A binder for this SRPBCC domain-containing protein from Streptomycetaceae has to reconcile two kinds of chemistry. Much of the site consists of alanine, leucine and other apolar residues, whose side chains offer no hydrogen bonds, while its margin carries arginines and a histidine that need water or a polar partner. The mutations below probe that surface with a 63-residue helical minibinder. All structures and binding effects are computed, and none is measured.

The target sequence is: MTVTHPWPWPPAHQPDRSALAVHNDVTTDLSPHDLWPVLLAAANWPTWYANARHVVLPPGQRHLALGTTFTWTTFHLRIESTVRECVPESRLAWDGRALGAAGYHRWALHPTAGGGTHLVTEEVQHGPAARLAAPAMRRALQRRHQIWLEGLVRHTRRNLA

The starting binder is: MSRRERYIAALERARRRYEERGERDSPAYKLLERTLALAKAGRVSDEMLLFVVSVVYSMELDD

Backbone model:
């Protein structure tokens, strides 16, 4: 893990007390400024990330913001998520609940030399369903979140071309 | 057929697919076996069954 600026987890979502924790990253020459609006436009995620479906934000809202509650389908589960942290071009985090599991998902955009980004996404889950499924769900999350990260980079690049 | 019966049937079908593919060592197969055993013992809720169905389907779509 190449975290240059550690970001504490909330007390209720500590990785060492969770049923599972996953970490994914990628480095790109795209800037945090270019990546950020694509990440925040959650209603558009399904157009480039197949594991996000039926993403519903509050009426008239197209981008996530601090305090936004949105519902969406991922991993064939209907999730309700609320944005708990939103630092422009730097950090985005939300909690989520479904079917005997709860979790916290966070993204970090770390500037690199030359104007690029080290992009990180991490998730922890807890609850009895997460505990039962932990090895299988951890593997599924690891694979799908890498697709999500790399998709964000590809989609952002296409938008700039 | 009740929701619970549908979920159990889906898990049983998935277990057969993993067996036919020779994938008994996979995390998904182990989850399927454990979940079905707990269901027989009355130790998993419908919500937990759905969660496991969802995880297994997500892994099969990746294959």
């Amino acid at each position: 893990m190449t975290v240059t600026h550690p970001w504490p987890w909330p007390p209720a979502h500590q990785p060492d007390r969770s049923a599972l924790a996953v970490h994914n990253d990628v480095t790109t020459d795209l800037s945090p400024h270019d990546l950020w609006p694509v990440l925040l436009a959650a209603a558009n995620w399904p157009t480039w990330y197949a594991n996000a479906r039926h993403v519903v934000l509050p009426p008239g809202q197209r981008h996530l913001a601090l305090g936004t509650t949105f519902t969406w389908t991922t991993f064939h589960l209907r999730i309700e998520s609320t944005v708990r942290e939103c630092v422009p071009e730097s950090r985005l985090a939300w909690d989520g609940r479904a079917l005997g599991a709860a979790g916290y998902h966070r993204w970090a955009l770390h500037p690199t030399a030359g104007g690029g980004t080290h992009l990180v996404t991490e998730e922890v889950q807890h609850g009895p369903a997460a505990r039962l499924a932990a090895p299988a769900m951890r593997r599924a999350l690891q694979r799908r979140h890498q697709i999500w990260l790399e998709g964000l980079v590809r989609h952002t690049r296409r938008n700039l071309a | 057929m009740s929701r619970r019966e549908r979920y159990i049937a889906a898990l049983e079908r998935a277990r057969r697919r993993y067996e036919e593919r020779g994938e008994r060592d996979s995390p998904a197969y182990k989850l399927l076996e454990r979940t079905l055993a707990l269901a027989k013992a009355g130790r998993v809720s419908d919500e937990m069954l759905l969660f496991v169905v969802s995880v297994v389907y997500s892994m099969e779509l990746d294959d």

Each step mutates the parent sequence, meaning the best design up to that point. Mutations always belong to the binder, which meets the site through its second and third helices. Residues numbered above 63 belong to the target, as do any others expressly assigned to it.

The first step is L31K+F51Q. In helix 2, L31 rests against target L132, A133 and A136, and in helix 3, F51 lies among L77, A101, A129, A130, A133 and M137. The variant is predicted to perform far worse against the target than the parent sequence. No reliable bound arrangement emerges, so its contacts cannot be read, but polar side chains are plausibly poor covers for these apolar surfaces.

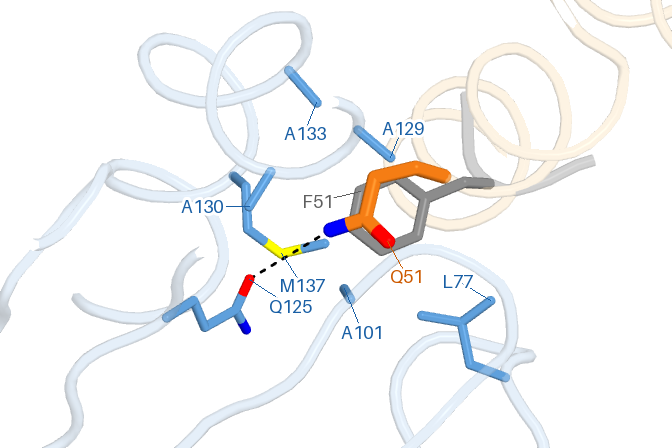
F51Q is shown among target L77, A101, A133 and M137, with the old side chain gray, the new one orange and target residues blue. Here and below, any dashes link polar atoms that lie close in one sampled model; only those that persist from model to model count as bonds in the text.

R34Y+D62Y replaces an arginine that touches target L132 and an aspartate that forms salt bridges with R143 and R144. When the pair is introduced, modelled binding declines sharply. Y34 still touches L132, while Y62 lies against target A50, N51 and R144. Lost charge pairing is a likely cost, although the effects of the two mutations cannot be separated.

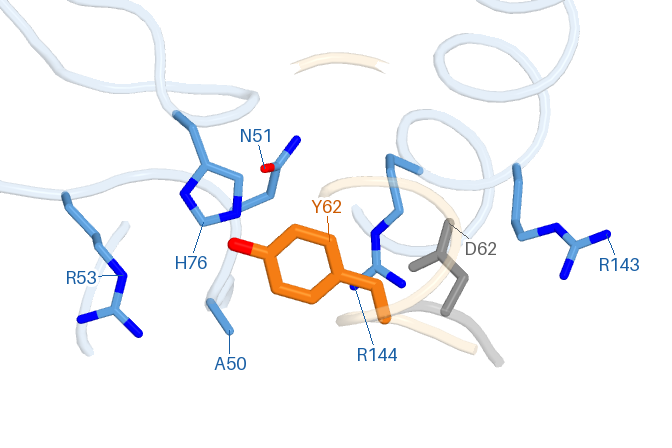
D62Y is shown with target A50, N51, R143 and R144.

P27E changes a helix 2 proline that contacts target A136. It would seem to leave predicted affinity higher, and it enters the parent sequence. E27 reaches P135 and R139 as well as A136. The longer side chain may help by covering more surface and bringing negative charge near R139, though no salt bridge is modelled.

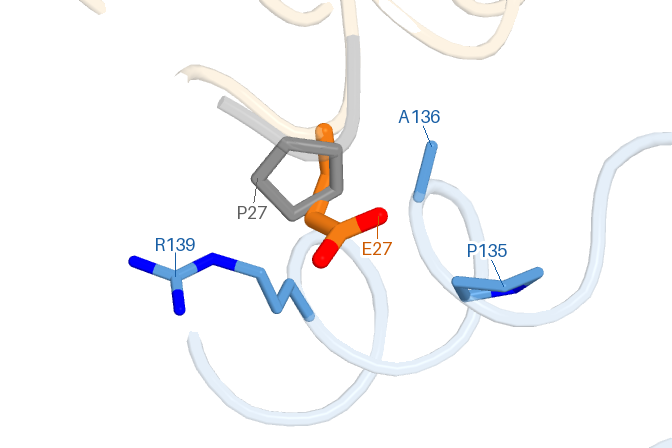
P27E is shown beside target P135, A136 and R139.

E27S+F51Y alters that glutamate, with its contacts to P135, A136 and R139, and the phenylalanine lying between target L77 and A129. In computed binding the variant is essentially unchanged, and the parent sequence stays. S27 hydrogen-bonds to R139, while Y51 keeps the ring's apolar neighbours and hydrogen-bonds to Q125. Either both mutations are tolerated or their effects offset each other.

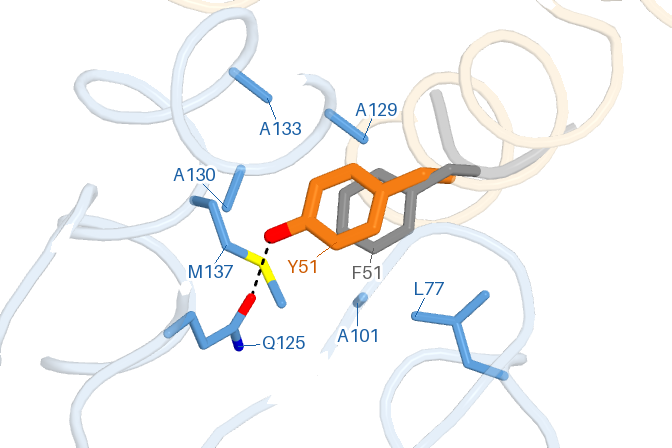
F51Y is shown with target L77, Q125, A129 and M137.

S54L+Y57K acts on helix 3, where S54 touches target H76 and L77 and hydrogen-bonds to the H76 backbone, and Y57 only grazes H76. This binder is expected to bind far more avidly than the parent sequence, and both mutations are carried forward. L54 lies against H76 and L77, and K57 makes fuller contact with H76. Nearby, binder V55 gains L77, and M59 gains M137 and A140. Added apolar burial probably outweighs the lost hydrogen bond, but the credit belongs to the pair.

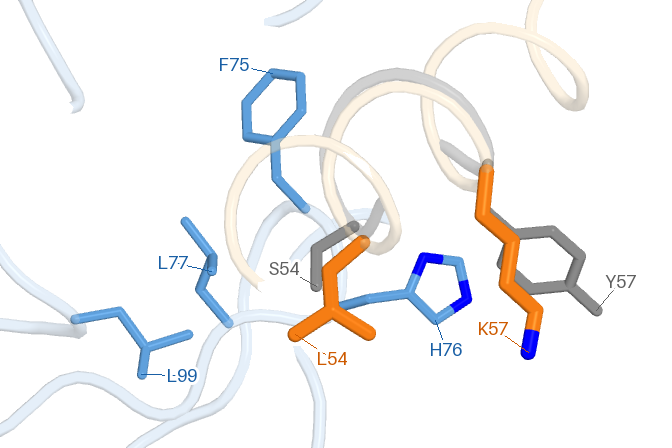
S54L+Y57K is shown against target F75, H76, L77 and L99.

D62E lengthens the acidic side chain paired with target R143 and R144. Its predicted effect is to leave binding about as it is, so the aspartate stays. E62 touches both arginines but forms a salt bridge only with R144, suggesting that the charge matters more than its exact reach.

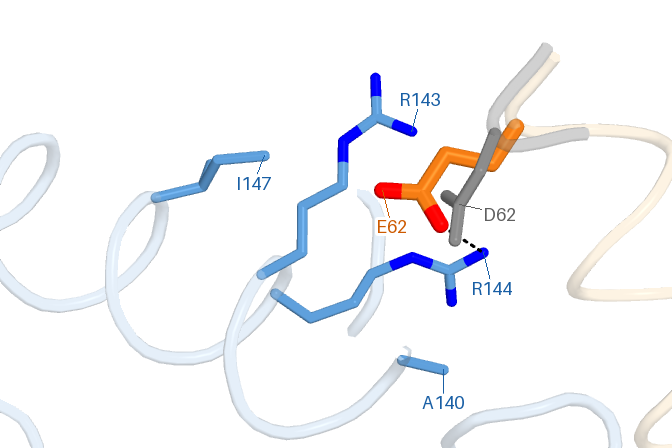
D62E is shown near target A140, R143 and R144.

L31G+F51H removes the leucine side chain from target L132, A133 and A136 and changes the ring that now contacts L77, L99, A101 and A129. Against the target, the variant is computed to perform far worse than the parent sequence. G31 scarcely reaches P135, while H51 loses A101 and hydrogen-bonds to the L99 backbone. Glycine probably sacrifices both apolar contact and helix stability, and the more polar ring may add to the cost.

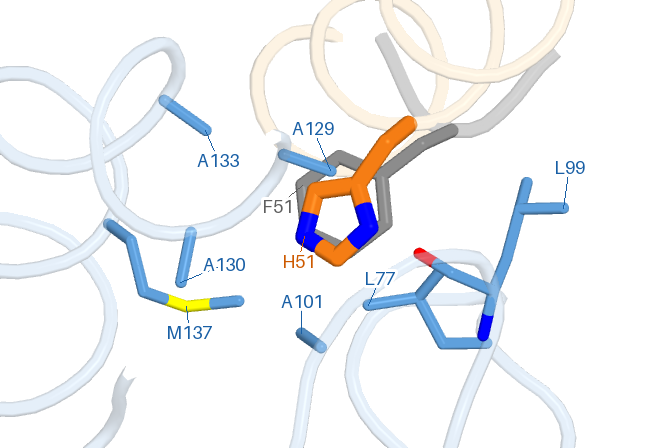
F51H is shown among target L77, L99, A101 and A129.

L31P+L50M changes the same leucine, on target L132, A133 and A136, and another that contacts L99. With these mutations in the parent sequence, predicted binding falls steeply. P31 touches only P135, and M50 hardly meets L99. Proline lacks the leucine's reach and, having no amide hydrogen, may also distort helix 2.

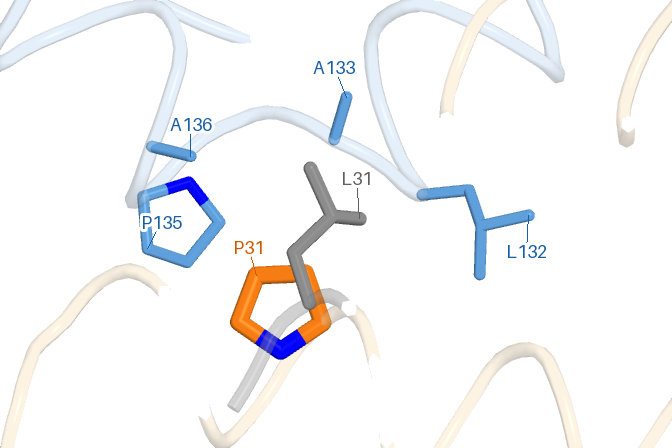
L31P is shown beside target L132, A133, P135 and A136.

R34K replaces an arginine that in the current parent sequence hydrogen-bonds to the backbone of target L132. Modelled affinity appears to remain about where it was, and the arginine is kept. K34 rests against L132 without that bond, which therefore seems to contribute little.

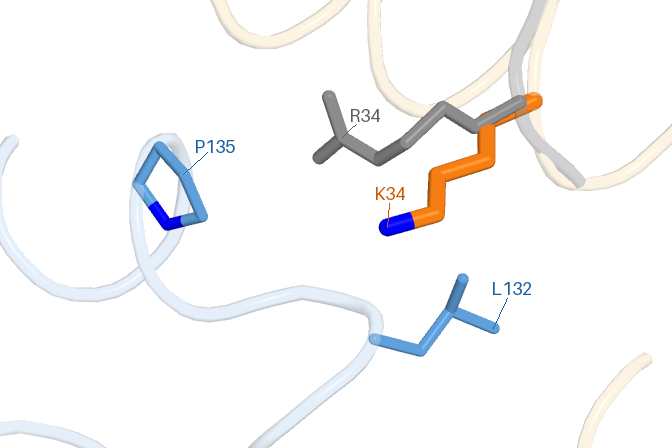
R34K is shown with target L132 and P135.

L31F+L38V+L50I exchanges leucines for other apolar residues. L31 covers target L132, A133 and A136, L38 just brushes L132, and L50 contacts L99. In predicted binding, the variant is severely impaired. F31 keeps A133 and A136 but trades L132 for P135, V38 remains marginal, and I50 largely withdraws from L99. Binder E27 also loses P135 and A136. Shape apparently matters in addition to hydrophobicity, though no single mutation can be blamed.

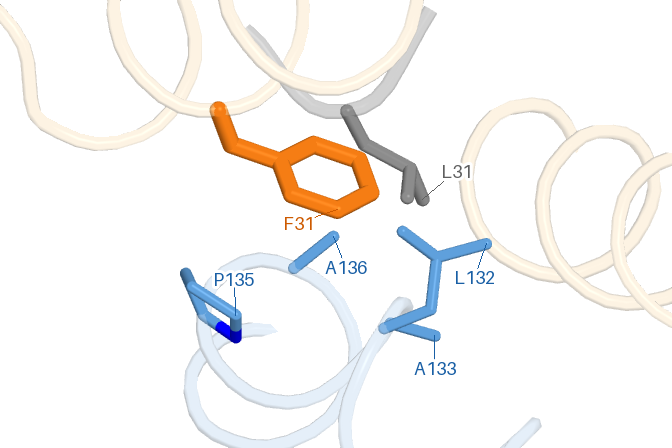
L31F is shown against target L132, A133, P135 and A136.

V52L+S58R+D62A spans much of helix 3. V52 has only glancing contact with target L132, S58 touches F75 and hydrogen-bonds to R144, and D62 pairs with R143 and R144. The variant is expected to bind far less avidly than the parent sequence. It cannot be placed on the target with confidence, so contacts offer no explanation. Removing an acid while adding an arginine beside the target's arginines could plausibly turn attraction into repulsion.

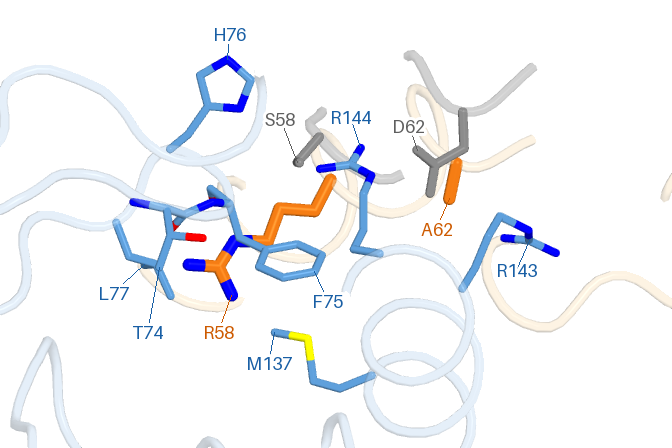
S58R+D62A is shown near target F75, R143 and R144, with the variant laid onto the pose of the parent sequence.

E27D+F51Y+L61E alters a glutamate on target P135 and A136, the ring among L77, L99, A101 and A129, and a leucine at the fringe of H76 and R144. Its computed effect is to strengthen binding, and all three mutations join the parent sequence. D27 forms a salt bridge with R139, Y51 contacts L77, L99, A129 and A133, and E61 hydrogen-bonds to H76. Binder E47 also gains a hydrogen bond to the G100 backbone. The new polar pairings are a reasonable explanation, particularly as F51Y brought no net gain alongside E27S, but no mutation is isolated.

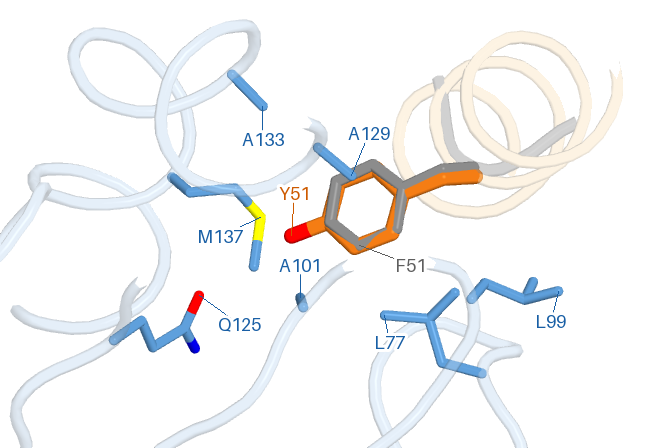
F51Y is shown among target L77, L99, A129 and A133.

L50R+L54F+S58E replaces the leucine on target L99, the leucine on H76 and L77, and the serine that meets F75 and R144. The variant is predicted to perform far worse than the parent sequence. R50 and F54 keep those partners and E58 gains a salt bridge with R144, so the local contacts do not explain the decline. Losses elsewhere may contribute, as binder E47, Y51 and V55 give up interactions with G100, L99 and L77, respectively.

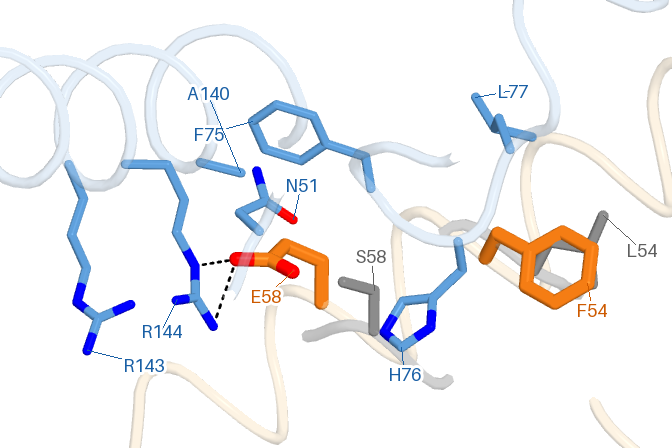
L54F+S58E is shown with target F75, H76, L77 and R144.

Y51R+D62S removes the ring from target L77, L99, A129 and A133 and the carboxylate from R143 and R144. When both mutations are introduced, modelled binding declines greatly. R51 retains most of the ring's neighbours and hydrogen-bonds to Q125, while S62 only skims R144. A charge in apolar surroundings and the loss of the salt bridges are both credible causes.

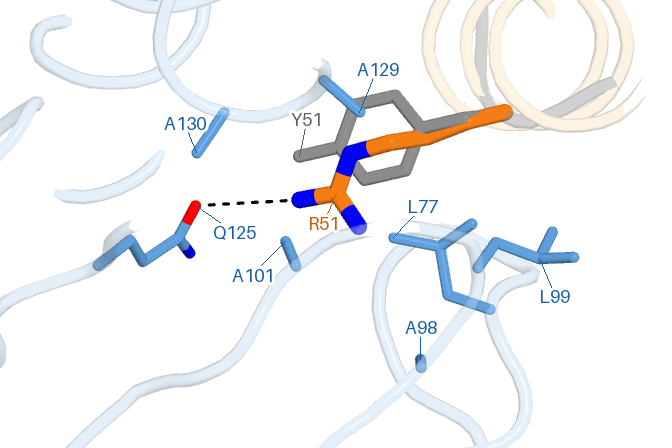
Y51R is shown among target L77, L99, Q125 and A129.

L31K+E47R+S58D changes the leucine on target L132, A133 and A136, the glutamate that touches L99 and bonds to the G100 backbone, and the serine at F75 and R144. It would seem to leave predicted affinity much lower. K31 contacts L132 and P135 but neither alanine, R47 loses the backbone bond, and D58 forms a salt bridge with R144. Binder D27 also parts from R139, suggesting that disturbance along helix 2 is part of the cost.

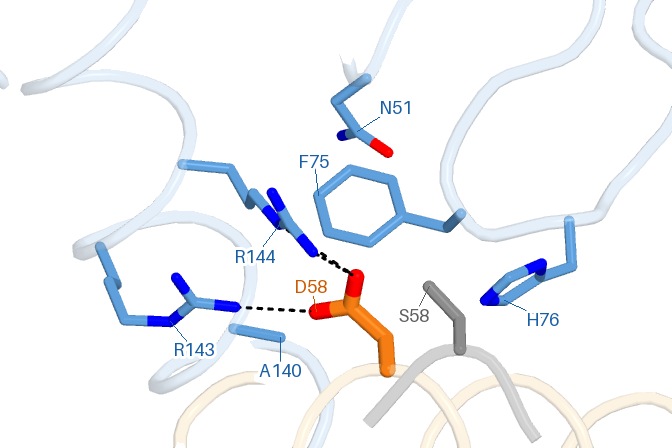
S58D is shown near target F75, H76, R143 and R144.

L31Y+V52Q+S58W enlarges the leucine on target L132, A133 and A136, the valine on L132 and the serine at F75 and R144. In computed binding, the variant is impaired. Y31 keeps the leucine's partners, Q52 hydrogen-bonds to the A129 backbone, and W58 bonds to target N51 while spreading over F75, H76, A140 and R144. These gains may fail to repay the burial of polar groups and the lost hydrogen bonds to R144 and G100.

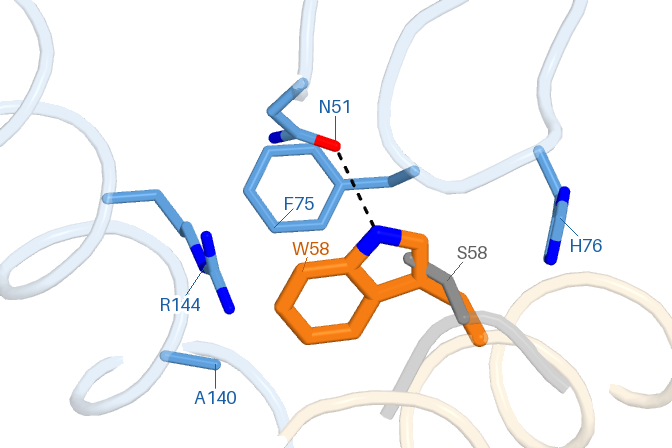
S58W is shown with target N51, F75, H76, A140 and R144.

L54F+S58Y places rings where leucine contacts target H76 and L77 and serine meets F75 and R144. This binder is expected to bind about as avidly as the parent sequence, which is retained. F54 additionally reaches L99, and Y58 touches target N51, F75 and H76 while hydrogen-bonding to R144. There appears to be room for both rings but no net reward. Their tolerance also hints that the new charges were the greater difficulty in L50R+L54F+S58E.

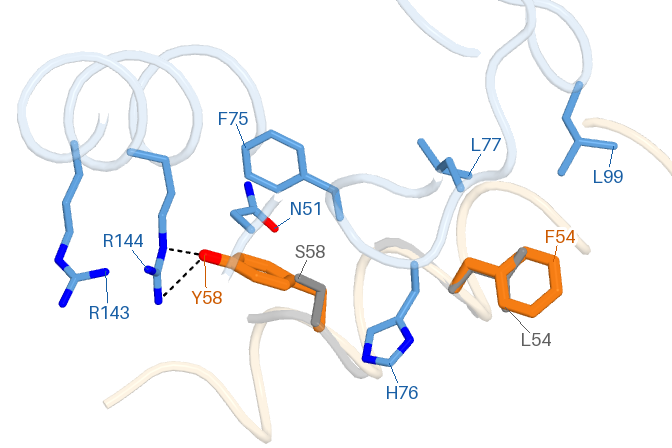
L54F+S58Y is shown with target N51, F75, H76, L77, L99 and R144.

V55M lengthens a side chain lying between target L77 and M137. Its predicted effect is to weaken binding. M55 keeps M137 but exchanges L77 for A136, and binder M59 loses M137. The compact valine probably fits this space better and leaves room for its neighbour.

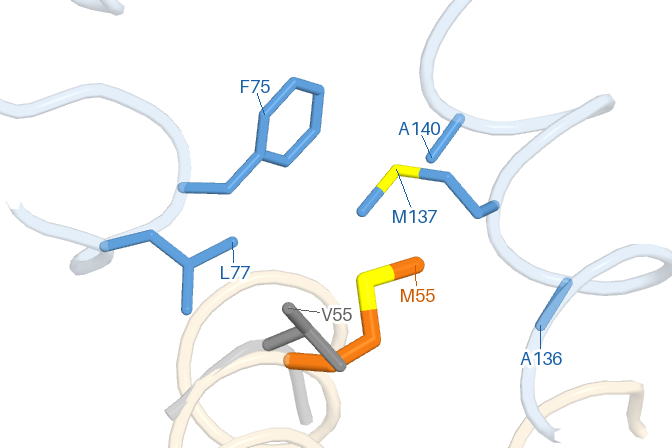
V55M is shown among target L77, A136 and M137.

The best design overall carries P27D+F51Y+S54L+Y57K+L61E relative to the start. It is predicted to bind far better than the starting binder, and its interface is modelled with confidence.

Its sequence is: MSRRERYIAALERARRRYEERGERDSDAYKLLERTLALAKAGRVSDEMLLYVVLVVKSMEEDD

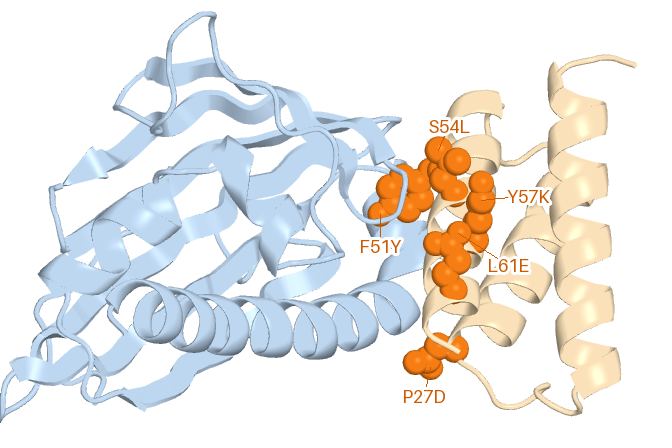
The whole final complex is shown with the target pale blue, the binder pale orange and the side chains that differ from the start as orange spheres.

The predictions favor a closely fitted apolar centre. On the binder, this means leucine at 31 against target L132, A133 and A136, phenylalanine or tyrosine at 51 between L77 and A129, and valine rather than methionine at 55. Leucine at 54 together with lysine at 57 suits the surface at H76 and L77. Every variant that replaces L31 or L50 is predicted to bind more weakly, although each carries other mutations as well.

Around that centre, the predictions favor acidic side chains at particular binder positions: 27 facing target R139, 61 facing H76, and 62 facing R143 and R144, where aspartate and glutamate serve about equally. Position 34 accepts arginine or lysine, and position 58 accepts serine or, alongside F54, tyrosine. Largely on the evidence of combined mutations, the changes to avoid are a charge of either sign at 58, loss of the acid at 62, strongly polar residues at 51, and charged, helix-breaking or aromatic residues at 31.